# Nanobody design against small, acid-soluble spore protein I from Domibacillus

Target sequence: MNLRNAIIQNLHGQNENQLSATIQDAVAQGEEKTLPGLGVMFELFWKNSQNDEKQVVLQKMASALQS

Starting nanobody (VHH): QVQLQESGGGLVQAGGSLRLSCAASERLSSRATMGWFRQGPGKEREFAAAISRSSGLTYYADSVKGRFTISRDNDKNTVYLQMNSLKPDDTAVYYCAAAEKFSFTAEEFAEDVKYWGQGTQVTVSS

Folding the sequences together gives this model.
């Protein structure tokens, strides 16, 4: 089973509160091995969002990446 | 040292149910993961189910999905495995496992397991 599908399968059925807690745990963990899971979650957001929703996220990411 | 104590194993007829418990002797990290692995006769130990202490994220091996349910009682430092519709192939020693880290997948969890229980035998007769 590939990593993308395993992560999606494990997340299946989570509601918004559970997804929020999952993201918080993964971000707080801060290890390289949790990055694929966060990446899959970002892909789900990206594929299911409209351009205005994506633009808000891009503005925040660009701001965070400034020195 | 954290110690894990399993209970609830035994002999059951095919189609029956059992509930396993695993109590940790001390509070684990808020981001801890607890779960179950099992080893059947002549087989390698395999992942069965896991749950995150904080988020409640649960995940299961394909072989038990829909029949087993993992749950937790954080106040008691305990996880439970409700096993329904048991089959002879579910016969195994069931080991409680815990990691002091969050995991997205069974493979991540298995790499990070820090504490193992002694195991409890589940035998499913035809």
């Amino acid at each position: 089973m590939n990593l993308r599908n395993a992560i999606i399968q494990n997340l299946h059925g989570q509601n918004e509160n559970q997804l929020s807690a999952t993201i918080q745990d993964a971000v707080a963990q801060g290890e390289e091995k949790t990055l694929p899971g966060l990446g899959v979650m970002f892909e789900l957001f990206w594929k299911n969002s409209q351009n205005d929703e994506k633009q808000v996220v891009l503005q925040k990411m660009a701001s965070a990446l400034q020195s | 040292q954290v110690q894990l104590q399993e209970s609830g194993g035994g002999l059951v007829q095919a189609g029956g149910s059992l509930r396993l418990s695993c109590a940790a002797s001390e509070r684990l990290s808020s981001r801890a993961t607890m779960g179950w692995f099992r080893q059947g006769p002549g087989k390698e130990r395999e992942f069965a189910a896991a749950i995150s202490r904080s988020s409640g994220l649960t995940y299961y091996a394909d072989s038990v999905k829909g029949r087993f349910t993992i749950s937790r009682d954080n106040d008691k430092n305990t996880v439970y495995l409700q096993m329904n519709s048991l089959k002879p192939d579910d016969t195994a020693v069931y080991y409680c496992a815990a990691a002091e880290k969050f995991s997205f997948t069974a493979e991540e969890f298995a790499e990070d397991v820090k504490y193992w229980g002694q195991g409890t035998q589940v035998t499913v007769s035809s």

The site is mostly helical. It combines the target's nonpolar I7, L11, A26, G37 and M41 with polar N10 and Q29, acidic D25 and E31, and basic K33. Numbering is sequential along each chain, and residues are the binder's unless marked as the target's.

All structures, and all calls on whether binding rises, falls or holds, are computed rather than measured. Each trial modifies the template, meaning the best design so far.

## Trial 1: R31I

R31 in CDR1 rests against target D25 and A28. Next to the template, the R31I variant is predicted to bind worse. Isoleucine makes no steady contact, probably lacking arginine's reach and charge near the acidic residue.

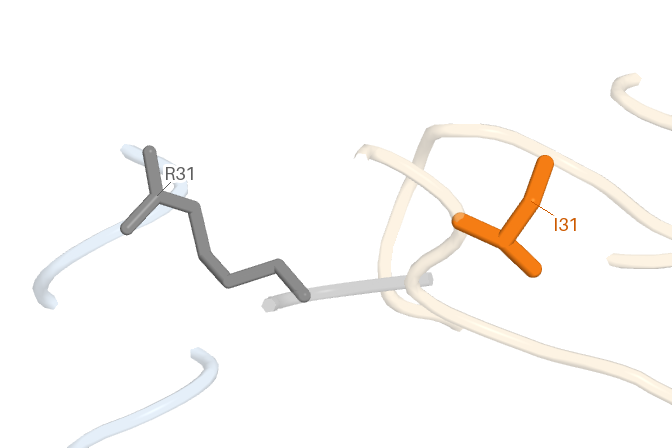
R31I, with the old binder laid onto the new pose and no target residue near enough to draw; close-ups show old side chains gray, new ones orange and target residues blue. Only one of the repeated predictions is pictured each time, with dashes for its possible hydrogen bonds; the discussion ignores those that don't recur across predictions.

## Trial 2: T105I

T105 in CDR3 only grazes target L3, A6, I7 and N10. With T105I in place, the model outbinds the template, and the replacement is kept. Isoleucine settles against target A6 and I7, a nonpolar patch that likely prefers hydrocarbon to a hydroxyl.

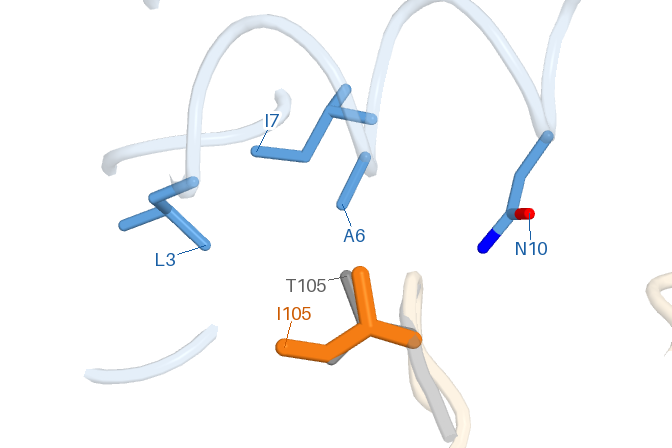
T105I with target L3, A6, I7 and N10.

## Trial 3: F104Y

F104 in CDR3 nestles among target I7, T22, A26, T34, G37 and M41, its backbone hydrogen-bonded to target N10. In predicted binding, F104Y is inferior to the template. Tyrosine hydrogen-bonds to the backbone of target T34 and L38 but loses target T22 and A26. Accommodating the hydroxyl may spoil the ring's fit.

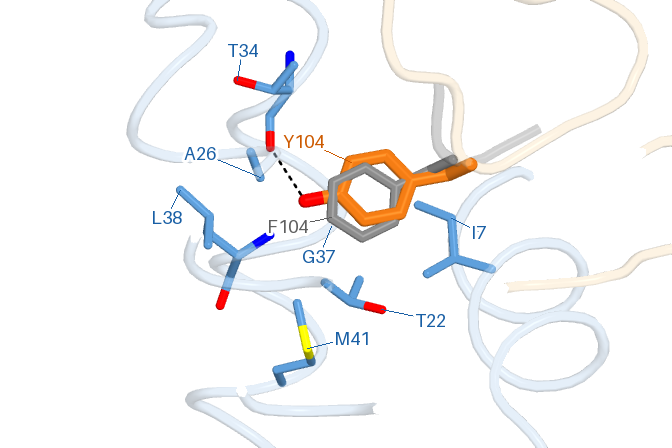
F104Y with target I7, T22, A26, T34, G37, L38 and M41.

## Trial 4: S54R, S55T, K101G

In CDR2, S54 and the S55 backbone hydrogen-bond to target D25, and S55 touches target A21 and T22. K101 in CDR3 forms a salt bridge with target E31. The variant's computed affinity is lower than the template's. R54 pairs with target D25, but T55 retains only target A21 and G101 loses the bridge. No single replacement can be blamed.

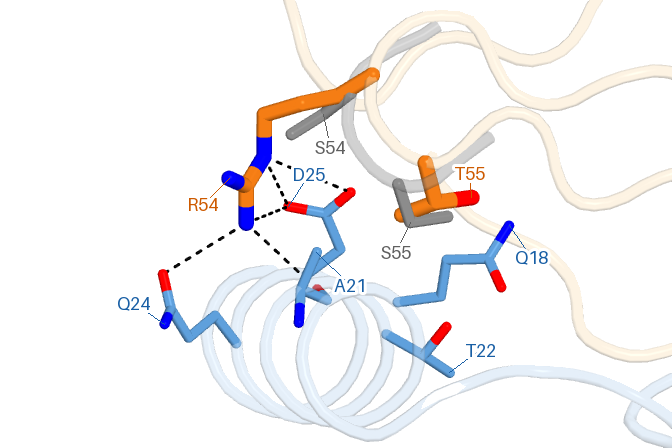
S54R and S55T with target A21, T22, Q24 and D25.

## Trial 5: E100P, K101S, I105T

In CDR3, E100 has no steady contact, K101 pairs with target E31, and I105 covers target A6 and I7. Binding-wise, the variant is predicted to be impaired. P100 makes no lasting contact, while S101 and T105 only skim the surface. Undoing trial 2 plausibly contributes.

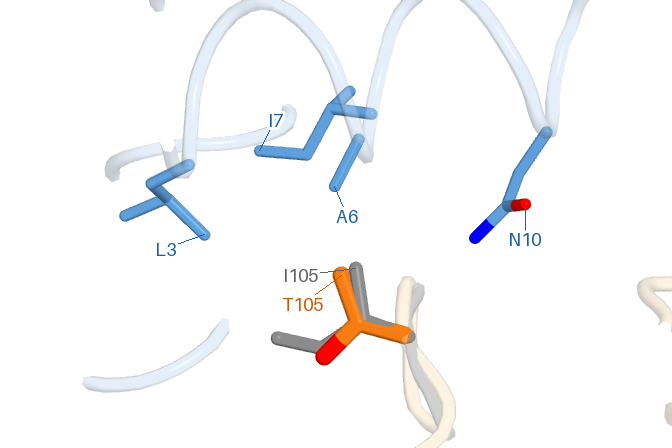
I105T with target L3, A6, I7 and N10.

## Trial 6: S55A

S55 touches target A21 and T22, and its backbone bonds to target D25. The S55A variant is predicted to bind as well as the template, which stays unchanged. Alanine preserves these contacts, suggesting that the hydroxyl is dispensable here.

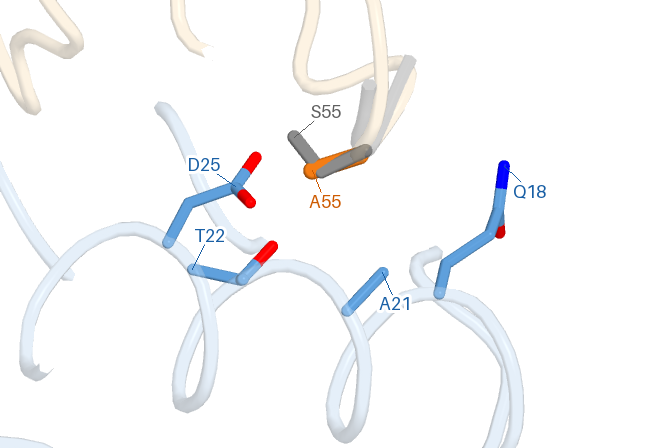
S55A with target A21, T22 and D25.

## Trial 7: F104L

F104 fills the pocket around target I7, A26, G37 and M41. With F104L in place, the model underperforms the template. Leucine keeps the backbone bond to target N10 but lies only against target G37. It seems too small, despite being hydrophobic.

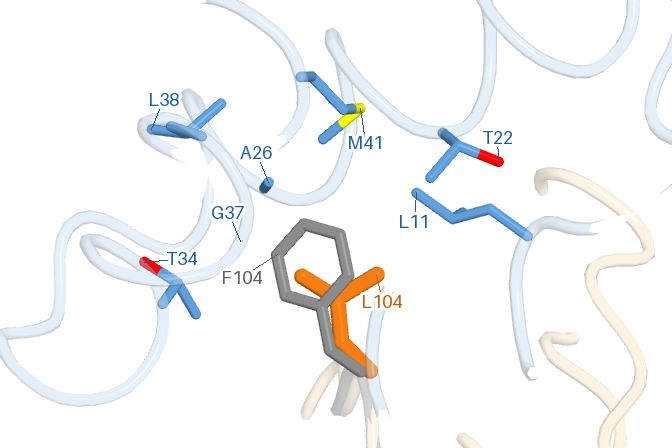
F104L with target A26, T34, G37 and M41.

## Trial 8: F104S

Serine replaces the ring that reaches target I7, T34 and M41. In predicted binding, F104S is far inferior to the template. No reliable binding arrangement emerges, presumably because a small polar residue leaves the pocket empty.

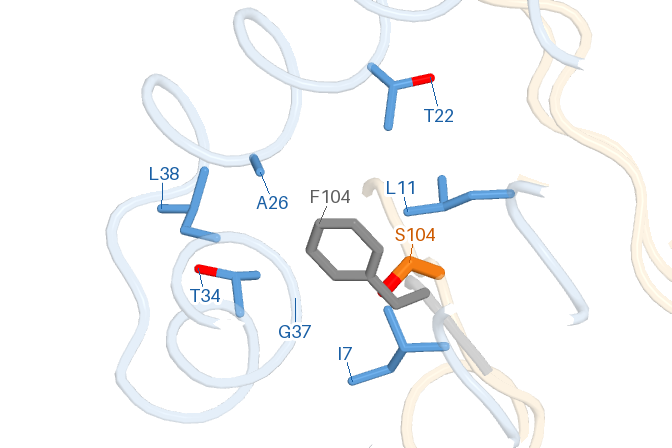
F104S with target I7, A26, T34 and G37.

## Trial 9: K101E, S103L, I105T

K101 pairs with target E31, nearby S103 has no steady contact, and I105 meets target A6 and I7. Computed affinity is lower than the template's. E101 forms a salt bridge with target K33 but sits near like-charged target E31. L103 touches target K33, and T105 loosens its hold. Repulsion and lost packing could both contribute.

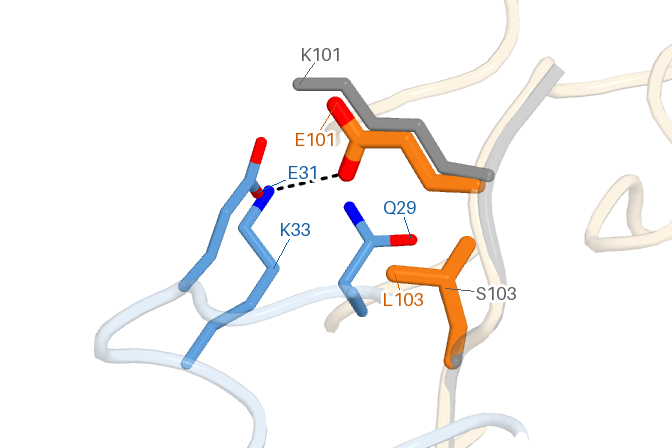
K101E and S103L with target Q29, E31 and K33.

## Trial 10: Y59N

Y59 in CDR2 leans on target N10. Predicted binding is impaired by Y59N. Asparagine still touches target N10, so the contacts do not explain the decline.

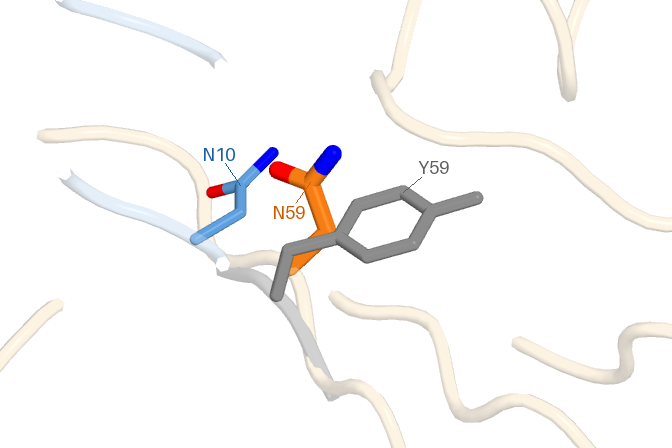
Y59N with target N10.

## Trial 11: S54Y

S54 hydrogen-bonds to target D25. Next to the template, S54Y is predicted to bind better, and it is carried forward. Tyrosine lies across target A21, Q24 and D25 and hydrogen-bonds to target Q24, while R31 gains a salt bridge to target D25. The broad ring probably covers helix surface that serine cannot reach.

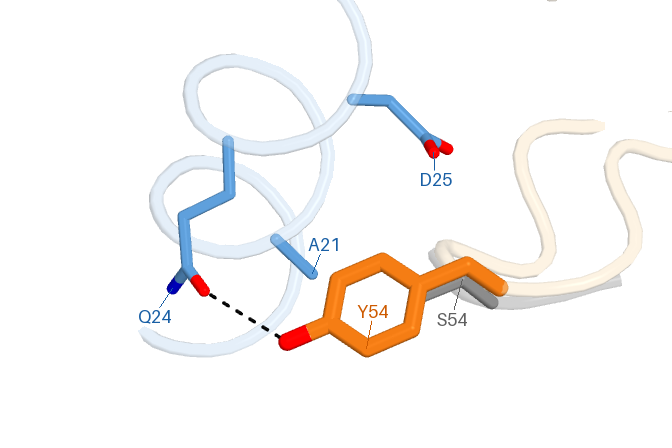
S54Y with target A21, Q24 and D25.

## Trial 12: R31L, E100S, F104L

R31 pairs with target D25, E100 brushes target Q29, and F104 occupies the pocket. With these replacements, the model falls far below the template and yields no trustworthy pose. This fits the earlier losses at 31 and 104, though the individual shares are unknown.

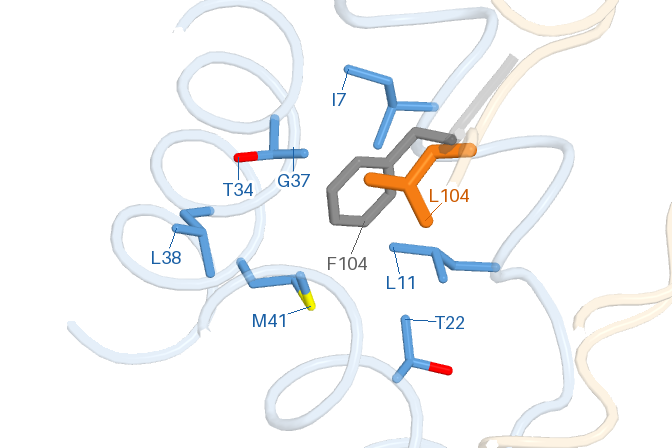
F104L with target I7, T34, G37 and M41.

## Trial 13: Y54D, K101A, E111D

Y54 covers target A21, Q24 and D25, while K101 and CDR3's E111 pair with target E31 and K33, respectively. In predicted binding, the variant is far inferior to the template. Those salt bridges vanish, as does that of R31. D54 also gives up the ring's packing and likely repels target D25, but the effects cannot be separated.

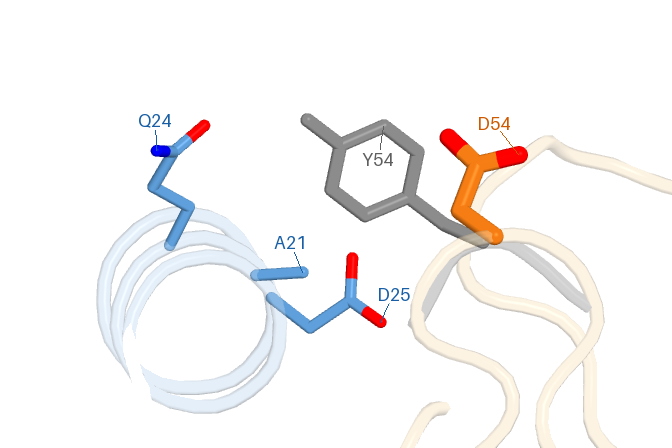
Y54D with target A21, Q24 and D25.

## Trial 14: F102H

F102 in CDR3 rests on target D25 and A26, its backbone bonded to target Q29. Computed affinity for F102H is much lower than the template's. Histidine keeps these contacts, although S55 loses its hydrogen bonds to target D25. The contacts hardly explain so large a drop; a more polar ring may be costlier to bury.

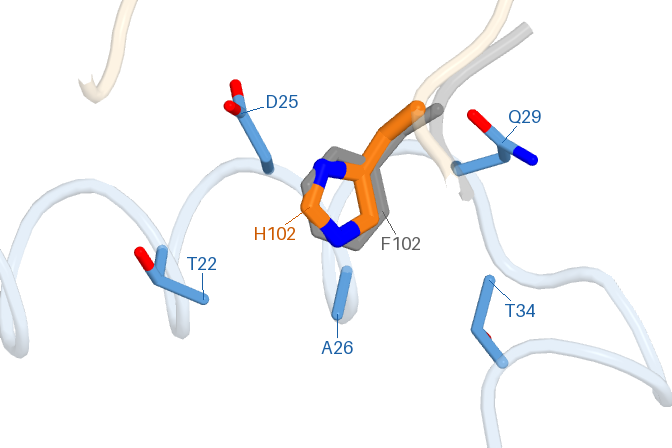
F102H with target T22, D25, A26 and Q29.

## Trial 15: Y54I, F102N, D112Q

Y54 and F102 both touch target D25, and D112 in CDR3 pairs with target K33. Binding-wise, the variant is predicted to be severely impaired. Its placement is uncertain, perhaps because aromatic surface and a charge are removed together.

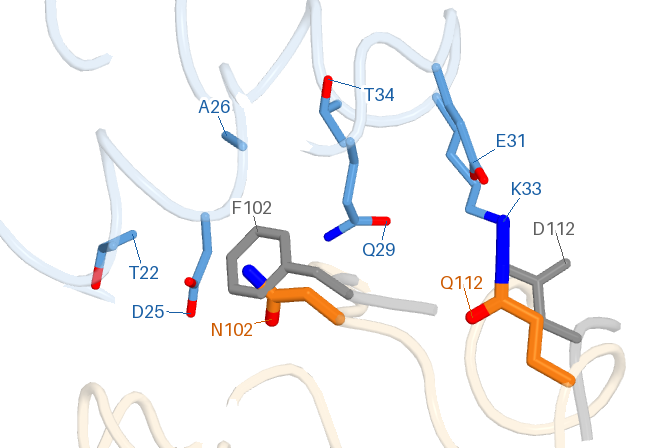
F102N and D112Q with target D25, A26, Q29 and K33.

## Trial 16: F104E

F104 sits in the largely nonpolar pocket beside target I7 and M41. Next to the template, F104E is predicted to bind far worse. No dependable pose is found, and burying a carboxylate here would likely be costly.

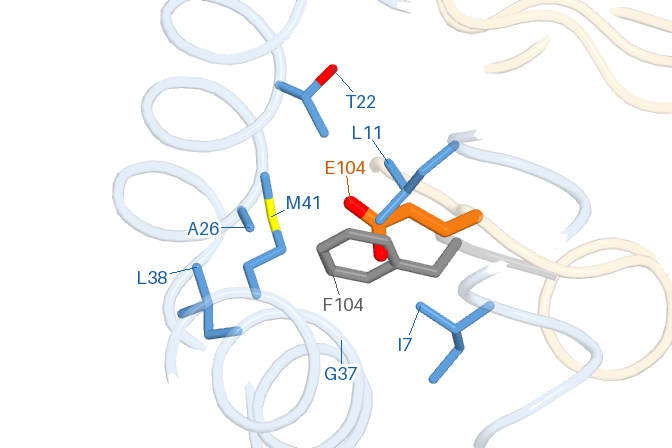
F104E laid onto the earlier design's pose, with target I7, A26, G37 and M41.

## Trial 17: Y54K

Y54 spans target A21, Q24 and D25. With Y54K in place, the model greatly underperforms the template. Lysine touches only target D25 and forms no salt bridge. A complementary charge seems a poor substitute for the ring and its hydrogen bond.

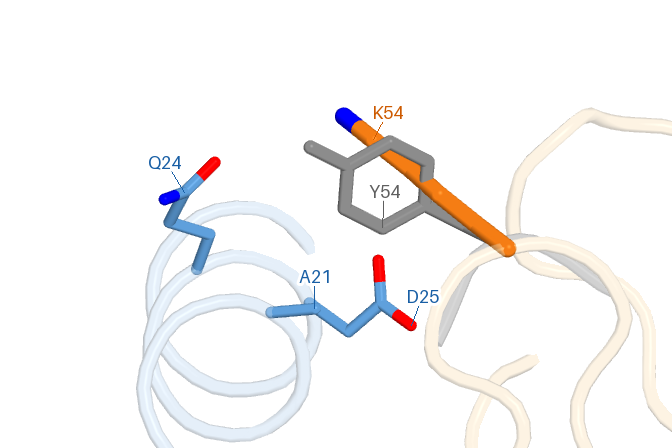
Y54K with target A21, Q24 and D25.

## Trial 18: L57F, T58S, E108Q

In CDR2, L57 lightly touches target N10, L11, Q14 and T22, and T58 grazes target N10. E108 in CDR3 lies against target K33. In predicted binding, the variant is superior and becomes the template. F57 sits firmly on the residues leucine skimmed, S58 stays peripheral, and Q108 hydrogen-bonds to the backbone of target K33. Fuller packing and the new bond may both help, but neither is tested alone.

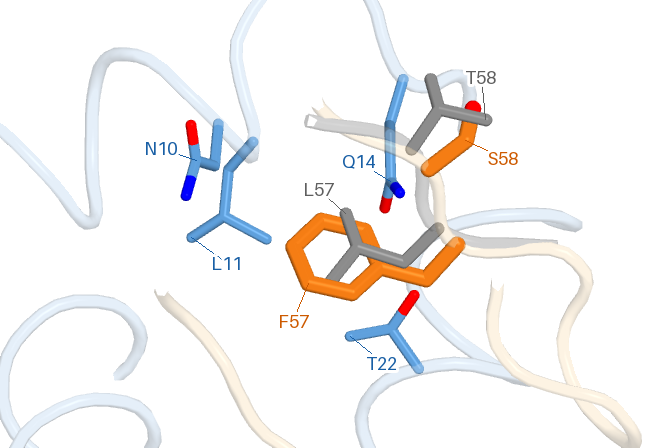
L57F and T58S with target N10, L11, Q14 and T22.

## Trial 19: K101S

K101 touches target Q29 and pairs with target E31. Computed affinity for K101S is similar to the template's, so the template stands. Serine just brushes target Q29, and both this salt bridge and that between E111 and target K33 disappear. These pairs apparently add little, so losing lysine need not explain the earlier combined declines.

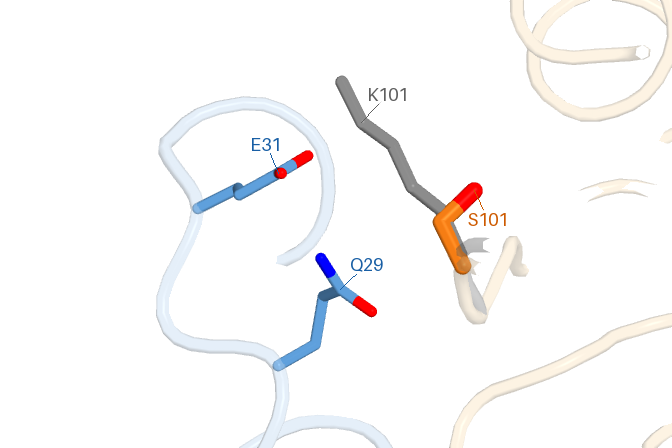
K101S with target Q29 and E31.

## Final design

The best design comes from trial 18 and carries S54Y, L57F, T58S, T105I and E108Q. It is predicted to bind far better than the start, with a confidently modelled interface.

Final sequence: QVQLQESGGGLVQAGGSLRLSCAASERLSSRATMGWFRQGPGKEREFAAAISRYSGFSYYADSVKGRFTISRDNDKNTVYLQMNSLKPDDTAVYYCAAAEKFSFIAEQFAEDVKYWGQGTQVTVSS

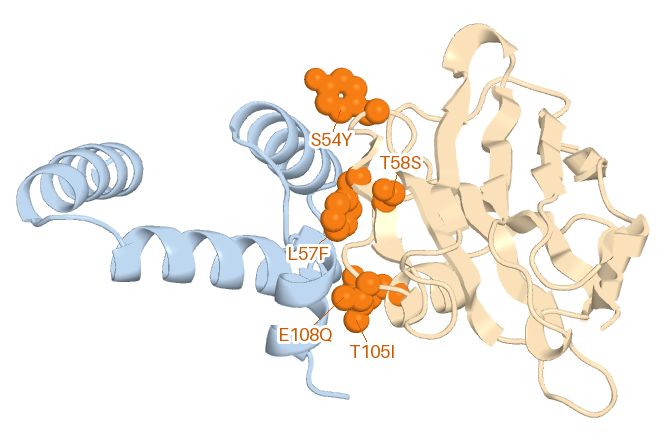
The final complex, with the target pale blue, the binder pale orange and side chains that differ from the start as orange spheres.

## What the target wants

The predictions favor a hydrophobic CDR3 core: phenylalanine at 104 in the pocket around target I7, G37 and M41, phenylalanine at 102 over target D25 and A26, and isoleucine at 105 against target A6 and I7. In CDR2, they favor tyrosine at 54 along target A21, Q24 and D25, and tyrosine at 59 beside target N10. R31 near target D25 is also preferred, while F57 and Q108 are supported only as part of a combination.

Position 55 tolerates alanine and 101 tolerates serine. The predictions argue against shrinking F104 or adding polarity to it, making F102 more polar, and exchanging Y54 for a charged residue. Overall, they reward close-fitting rings and nonpolar packing more consistently than additional salt bridges.